The target was a phosphoesterase from Lactobacillales.

Target sequence: MEMLYLIVSDSHGDRDILCKLVKNYTGKVDAMFHCGDSELKSDDELFDKMIVVGGNCDYDPEFLGQAVKQVGPDRMLLVHGHLLGVGFGLNRLDFKMQEEGCGIAFFGHTHQLGASFNDERLMINPGSISFPRGKYASIGGTYALLETDEDYYRIQYYDRDMKPIKELKVVFERGK

Starting binder: MYVLTVTDDGDLKVSFDDGEVLIVSAEELKKAEGYIVIKVDPENILYVRTEDGKVLASKKLPQ

Backbone model:
């Protein structure tokens, strides 16, 4: 009924931060997602713990281009977003969610954290854990936790020290 | 469609398809206790508010 997910993206070769996330959150969340541009090999043991897709900077051809994951009531689409033009708008991602029957999507690519909730479809960009763009350079990178229940989607962004960024906690009320 | 991002100054920015934006200052975000709530009511008004009910910004959405 209530679920908790970790979303990270665009780590660009920083394997150590991903290891720290896995160490700290294994057993504490219901799933962990990496939205791509890890620049690691698709068979890295980290990806036994994180669901991952390939991004535009990933050269390993064995990375999947997308993934769909069902956890309890939550059907979630994972993409990097580069093939859906997320830098120019989210309409193609929204269509892809409808095609896959997903109420939740995680994407990256832009290195810009953000969220959208329209027509009961939630989209989250966790930002880049390694190379945030714009204002997030001063924070030094981010990831997100998503808590879901029947009534709410709750998002808290965190910094690289796994401390919550207090001002970046947002809730969307689901329709009834 | 609307999208939440954060500006260079740490402000919460809600961007709409019609080109309008709502801004919640970093100062207001830091004062808020709990989550910032994004809700569209039955009259199609989007509210950005604190959990304790203080409305920080609002916009009537097109039909």
């Amino acid at each position: 009924m209530e679920m908790l997910y970790l979303i990270v993206s665009d780590s660009h070769g920083d394997r150590d931060i991903l290891c720290k996330l896995v160490k700290n959150y294994t057993g504490k969340v219901d799933a962990m997602f990496h939205c791509g541009d890890s620049e690691l090999k698709s068979d890295d043991e980290l990806f036994d713990k994180m669901i991952v897709v390939g991004g535009n900077c990933d050269y390993d051809p064995e990375f999947l281009g997308q993934a769909v994951k069902q956890v309890g009531p939550d059907r979630m689409l994972l993409v990097h977003g580069h093939l859906l033009g997320v830098g120019f708008g989210l309409n193609r991602l929204d269509f892809k969610m409808q095609e896959e029957g997903c109420g939740i999507a995680f994407f990256g690519h832009t290195h810009q954290l953000g969220a959208s909730f329209n027509d009961e479809r939630l989209m989250i960009n966790p930002g880049s854990i390694s190379f945030p763009r714009g204002k997030y350079a001063s924070i030094g990178g981010t990831y997100a936790l998503l808590e879901t229940d029947e009534d709410y989607y709750r998002i808290q962004y965190y910094d690289r020290d796994m401390k919550p960024i207090k001002e970046l906690k947002v809730v969307f009320e689901r329709g009834k | 469609m609307y999208v939440l991002t954060v500006t260079d100054d740490g402000d919460l920015k809600v961007s709409f398809d019609d080109g309008e934006v709502l801004i919640v200052s970093a100062e207001e975000l830091k004062k808020a206790e709990g989550y910032i709530v994004i809700k569209v009511d039955p009259e199609n008004i989007l509210y950005v508010r604190t959990e304790d009910g203080k409305v920080l910004a609002s916009k009537k959405l097109p039909q």

All structures and effects described here are predictions from a structural model, unverified by measurement.

## Mutant 1: K39A

Binder Lys39, on strand 4, packed against target Glu173 and formed a salt bridge with it. With K39A installed, the binder was predicted to be inferior to the starting design, which remained the incumbent. Alanine still touched Glu173, but contacts gained elsewhere apparently could not replace the charge pair.

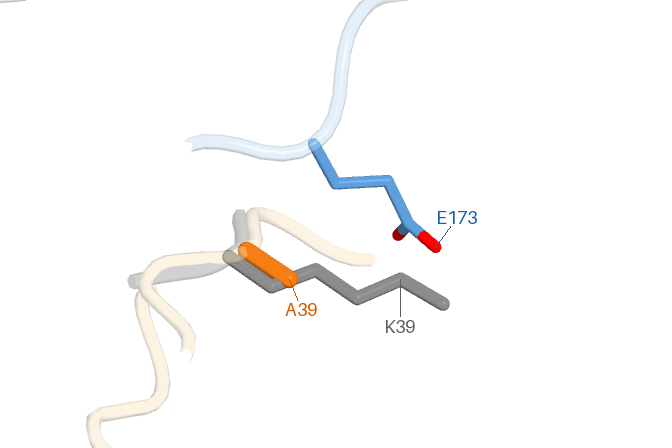
K39A beside target Glu173, with the old side chain gray, the new one orange and target residues blue. The close-ups each come from a single predicted structure, whose polar contacts are dashed; the text goes by what most predictions agree on, which may be fewer bonds.

## Mutant 2: V6E and Y35M

Binder Val6, on strand 1, packed against target Tyr136, while Tyr35, in a loop, lay across target Arg154, Lys169, Val170 and Val171. Owing to V6E and Y35M, the modelled complex weakened sharply. No reliable binding arrangement emerged. Partly burying a charge or losing the broad ring could each have been responsible.

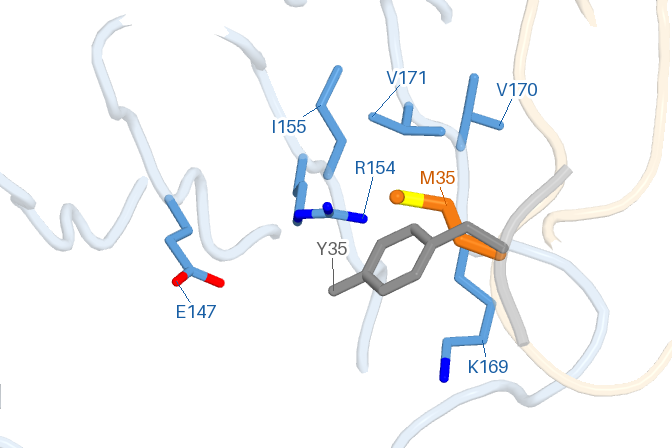
Y35M overlaid on the incumbent's pose, near target Arg154 and Lys169 to Val171.

## Mutant 3: L29P and A32E

Binder Leu29, in the helix, rested on target Glu167, and the loop residue Ala32 grazed target Lys166. The predicted binding outlook for L29P with A32E was strongly negative. The model could not place the binder with confidence. Proline lacks a backbone NH and may have disrupted the helix, though the glutamate could also have contributed.

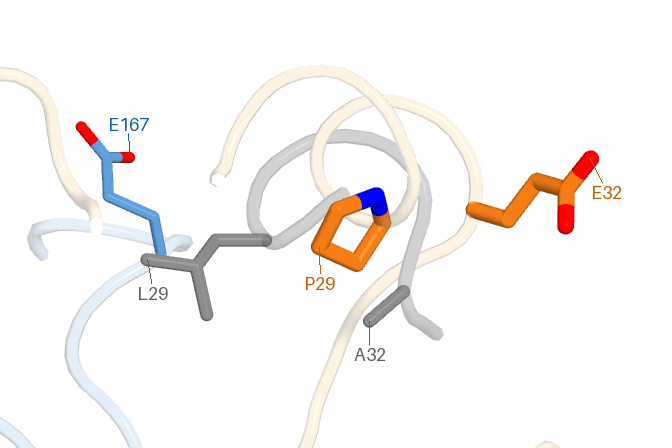
L29P and A32E overlaid on the incumbent's pose, near target Glu167.

## Mutant 4: D8E and Y35K

Binder Asp8, in a loop, brushed target Gly134 and Lys135, and Tyr35 covered its patch around target Arg154. D8E and Y35K were modelled together and appeared to impair binding severely. The pose was unresolved. Target Arg154 and Lys169 might have repelled the new lysine, although its effect was not isolated.

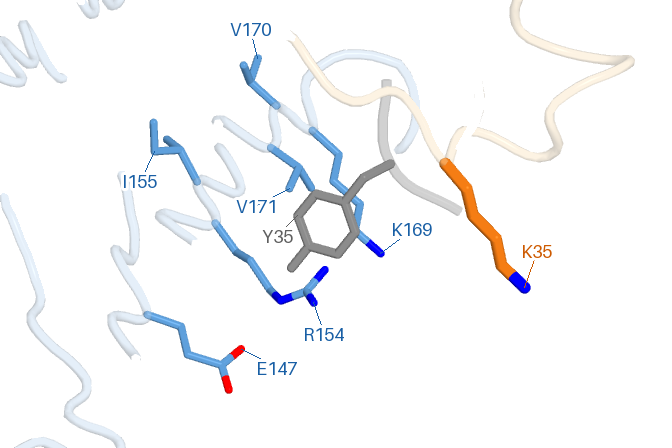
Y35K near target Arg154 and Lys169 to Val171.

## Mutant 5: A32V and K59R

Binder Ala32 only skimmed target Lys166, and Lys59, on strand 6, had no lasting target contact. When the binder took on A32V and K59R, the result was a large predicted improvement in binding. This mutant became the incumbent.

Val32 still only skimmed Lys166, and Arg59 made no lasting contact either. Binder Leu4 even lost its packing on target Phe172, and binder Glu51 its salt bridge to target Arg154. The contacts did not explain the gain, and neither substitution could be credited alone.

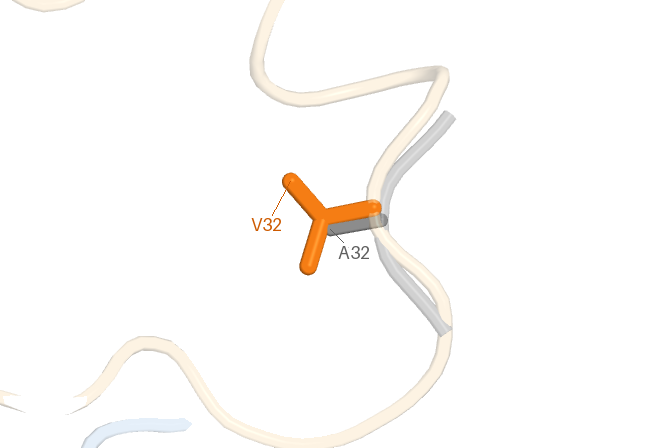
A32V, with no target residue close enough to be drawn.

## Mutant 6: D8Q and V37L

Binder Asp8 lightly touched target Gly134 and Lys135, while Val37, on strand 4, packed against target Val171. With D8Q and V37L installed, the binder was predicted to be far inferior. Gln8 gained a backbone hydrogen bond to target Ser138, and Leu37 kept the Val171 contact. Possible costs were the lost negative charge near Lys135 and leucine's weaker preference for strands.

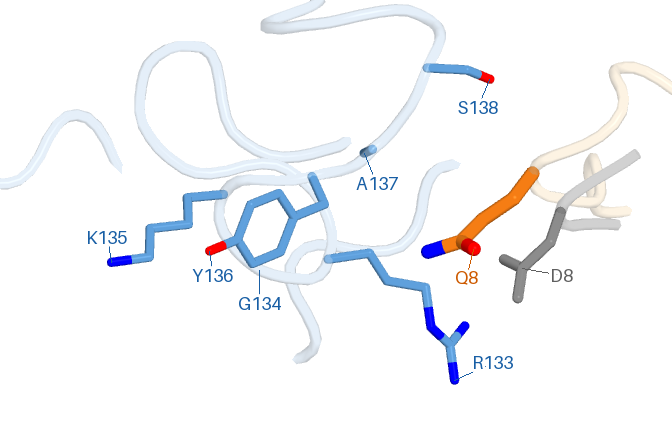
D8Q beside the target stretch from Arg133 to Ser138.

## Mutant 7: L4N

Binder Leu4, on strand 1, paired its backbone with target Ala115 and packed against target Val170. Owing to L4N, the computed complex weakened greatly. Asparagine kept the backbone bond but packed on Ala115 instead of Val170, and binder Lys30 came near the like-charged target Lys135. A polar amide probably suited this hydrophobic site poorly.

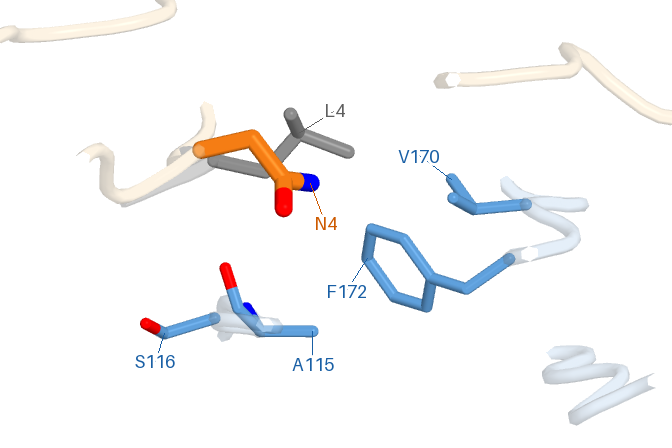
L4N among target Ala115, Ser116, Val170 and Phe172.

## Mutant 8: Y2V and I38L

Binder Tyr2, on strand 1, hydrogen-bonded to target Ser116, Phe117 and Asn118 and packed against Phe117, Asn118 and Phe172. Binder Ile38, on strand 4, paired with the backbone of target Val171 and also touched Phe172. For Y2V with I38L, the predicted binding outlook was very poor. No dependable pose was found, perhaps because both side chains meeting Phe172 had changed at once.

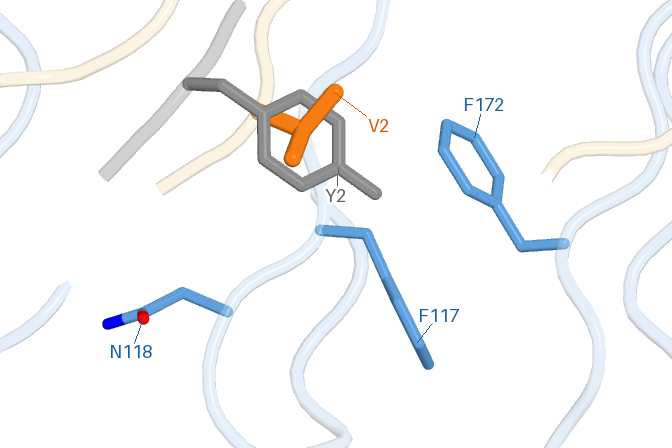
Y2V near target Phe117, Asn118 and Phe172.

## Mutant 9: V3Y and I38W

Binder Val3, on strand 1, packed against target Leu90, and Ile38 against target Phe172. Modelled together, V3Y and I38W appeared to damage binding badly. The binder's placement became uncertain. Either large ring might have crowded the interface and kept the strands from pairing.

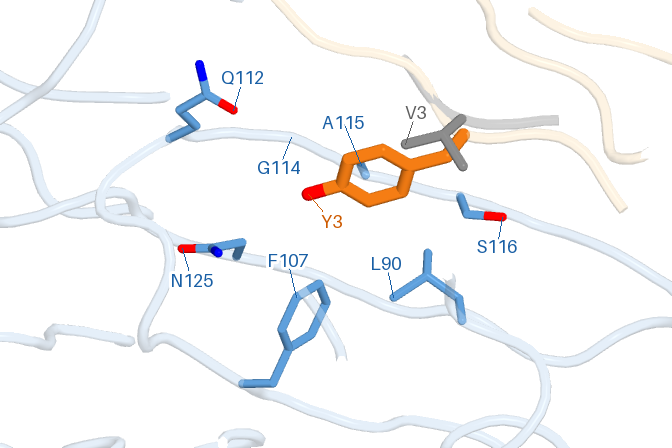
V3Y near target Leu90, Phe107, Gln112 and Gly114 to Ser116.

## Mutant 10: I36W

Binder Ile36 held strand 4 to target Lys169 and Val171 through backbone hydrogen bonds. When the binder took on I36W, the result was a large predicted loss of binding. No convincing complex formed. Although isoleucine's contacts ran through its backbone, its compact, β-branched side chain probably supported the strand in a space too small for tryptophan.

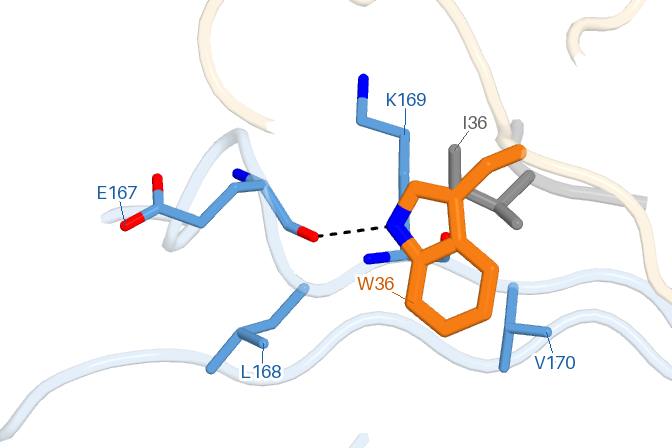
I36W beside target Glu167 to Val170.

## Mutant 11: L29I and Y35F

Binder Leu29 now only grazed target Glu167, while Tyr35 still covered target Arg154 and Lys169 to Val171. With L29I and Y35F installed, the binder was expected to be much poorer. Even these conservative substitutions left no trustworthy pose. The missing hydroxyl or isoleucine's lower helix preference might have mattered, but the contacts did not settle the cause.

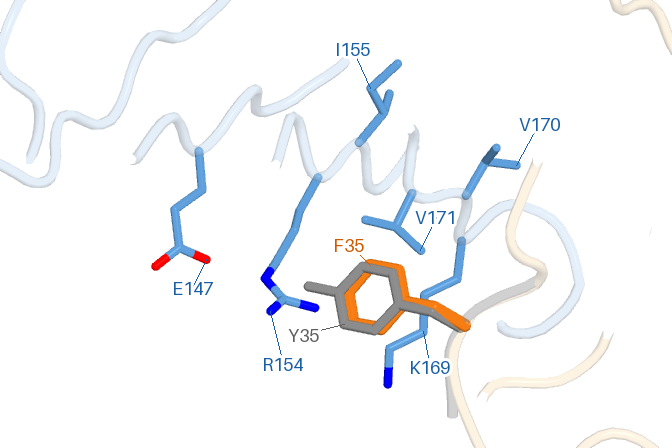
Y35F near target Arg154 and Lys169 to Val171.

## Mutant 12: D8A

Binder Asp8 sat at the interface rim, just touching target Gly134 and Lys135. Owing to D8A, the modelled complex weakened. Alanine retained only a faint contact with Lys135. Aspartate may have shaped the loop or offered a loose attraction to that lysine.

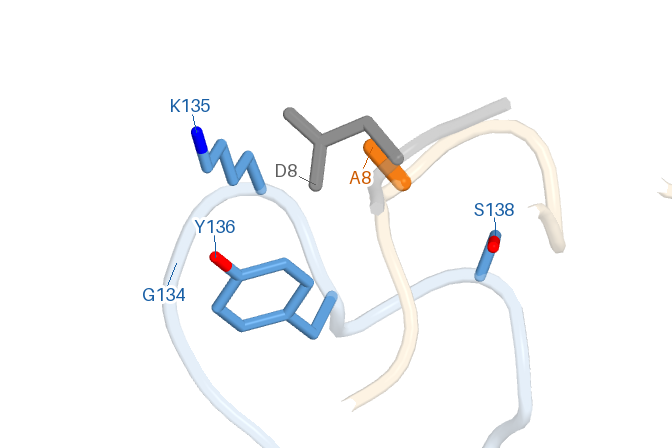
D8A near target Gly134, Lys135, Tyr136 and Ser138.

## Mutant 13: A26L

Binder Ala26, in the helix, had no persistent contact with the target. The predicted binding outlook for A26L was positive. This mutant became the incumbent, carrying A32V and K59R with it.

Leu26 packed against target Glu167, and binder Asp8 gained a backbone hydrogen bond with target Lys135. Leucine favors helices, and its extra reach probably let it rest on the nonpolar part of the glutamate side chain.

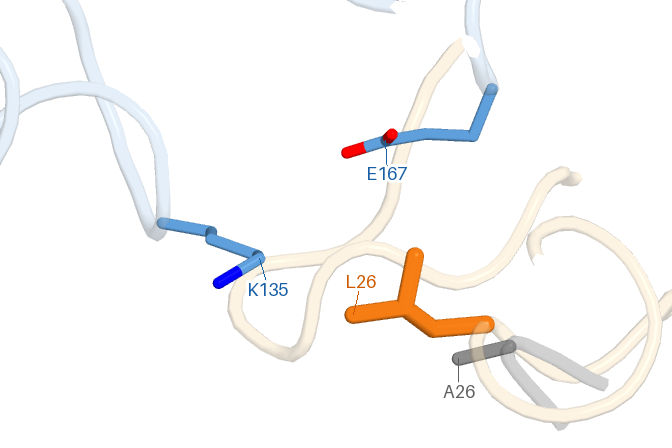
A26L near target Lys135 and Glu167.

## Mutant 14: L4M and I38S

Binder Leu4 packed against target Val170 and Ile38 against target Phe172, and both contributed backbone pairing. L4M and I38S were modelled together and appeared to impair binding heavily.

Met4 kept leucine's contacts and added Phe172. Ser38 lost both Phe172 and the backbone bond to target Val171, touching target Glu173 instead. Binder Tyr35 picked up backbone bonds to target Lys169 and Val171, while binder Ile36 lost its bond to Lys169. This suggested that strand 4 had slipped out of register, plausibly because of the serine, which was not tested alone.

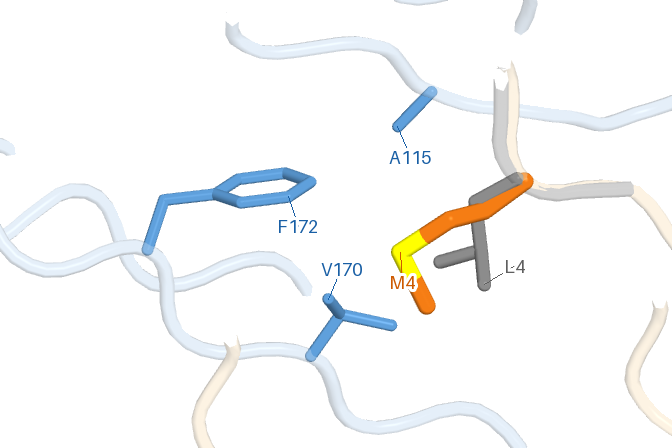
L4M near target Ala115, Val170 and Phe172.

## Mutant 15: L4V and Y35M

Binder Leu4 met target Val170, and Tyr35 spanned target Arg154 and Lys169 to Val171. When the binder took on L4V and Y35M, predicted binding fell steeply. Val4 traded Val170 for target Phe172, while Met35 kept all of tyrosine's partners. Binder Lys30 and Glu33 lost their hydrogen bond and salt bridge, respectively, to target Lys166. The shorter valine may have shifted the fit, or methionine may have covered the patch less well than a ring.

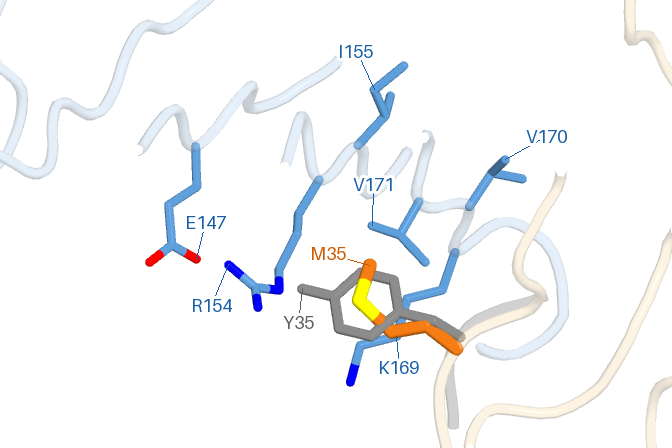
Y35M near target Arg154 and Lys169 to Val171.

## Mutant 16: M1L

Binder Met1, at the N-terminus, packed against target Asp94 and Asn118. With M1L installed, the binder was predicted to be inferior. Leucine kept Asn118 but exchanged Asp94 for target Leu90 and Asn91, and binder Glu33 lost its salt bridge to target Lys166. Methionine's unbranched, flexible chain perhaps fitted this edge better.

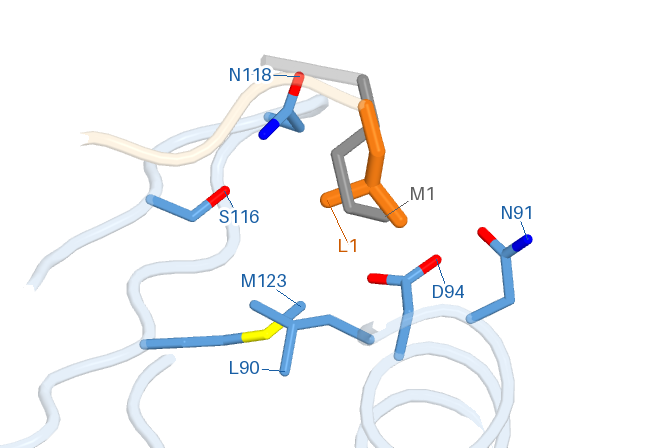
M1L among target Leu90, Asn91, Asp94 and Asn118.

## What the predictions favored

The best design was mutant 13, carrying A26L, A32V and K59R. It had a confidently modelled interface and was predicted to bind far better than the starting design.

Final binder: MYVLTVTDDGDLKVSFDDGEVLIVSLEELKKVEGYIVIKVDPENILYVRTEDGKVLASRKLPQ

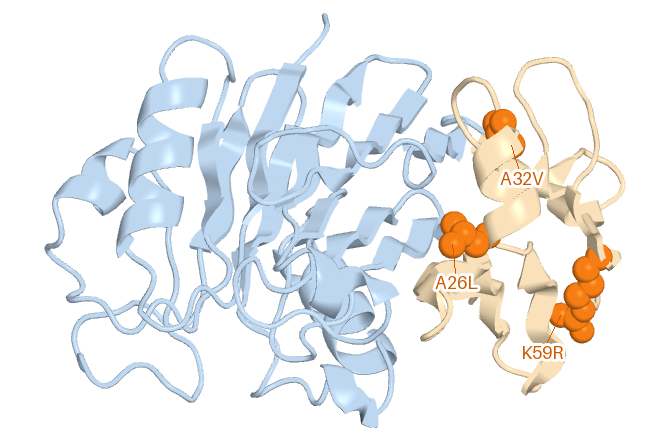
The final complex, with the target pale blue, the binder pale orange and side chains that differ from the start as orange spheres.

The predictions favored two binder strands paired with target backbone: strand 1 along Ala115 to Asn118, and strand 4 along Lys169 to Val171. On strand 1, the best design used Tyr2 against target Phe117 and Phe172, leucine at position 4 against target Val170, and compact valines at positions 3 and 6. Strand 4 kept β-branched hydrophobic residues at positions 36 to 38, preceded by Tyr35 and followed by a positive charge at position 39 for target Glu173.

At the rim, single substitutions supported methionine at binder position 1, aspartate at 8 and leucine at 26, while binder Lys30 and Glu33 engaged target Lys166. Val32 and Arg59 were favored as a pair, for unexplained reasons.

The clearest things to avoid were a polar amide at binder position 4, a bulky ring at 36 and removal of the charge at 39. Every mutant that altered Tyr35 or Ile38 also fared far worse in the model, though always alongside a second substitution.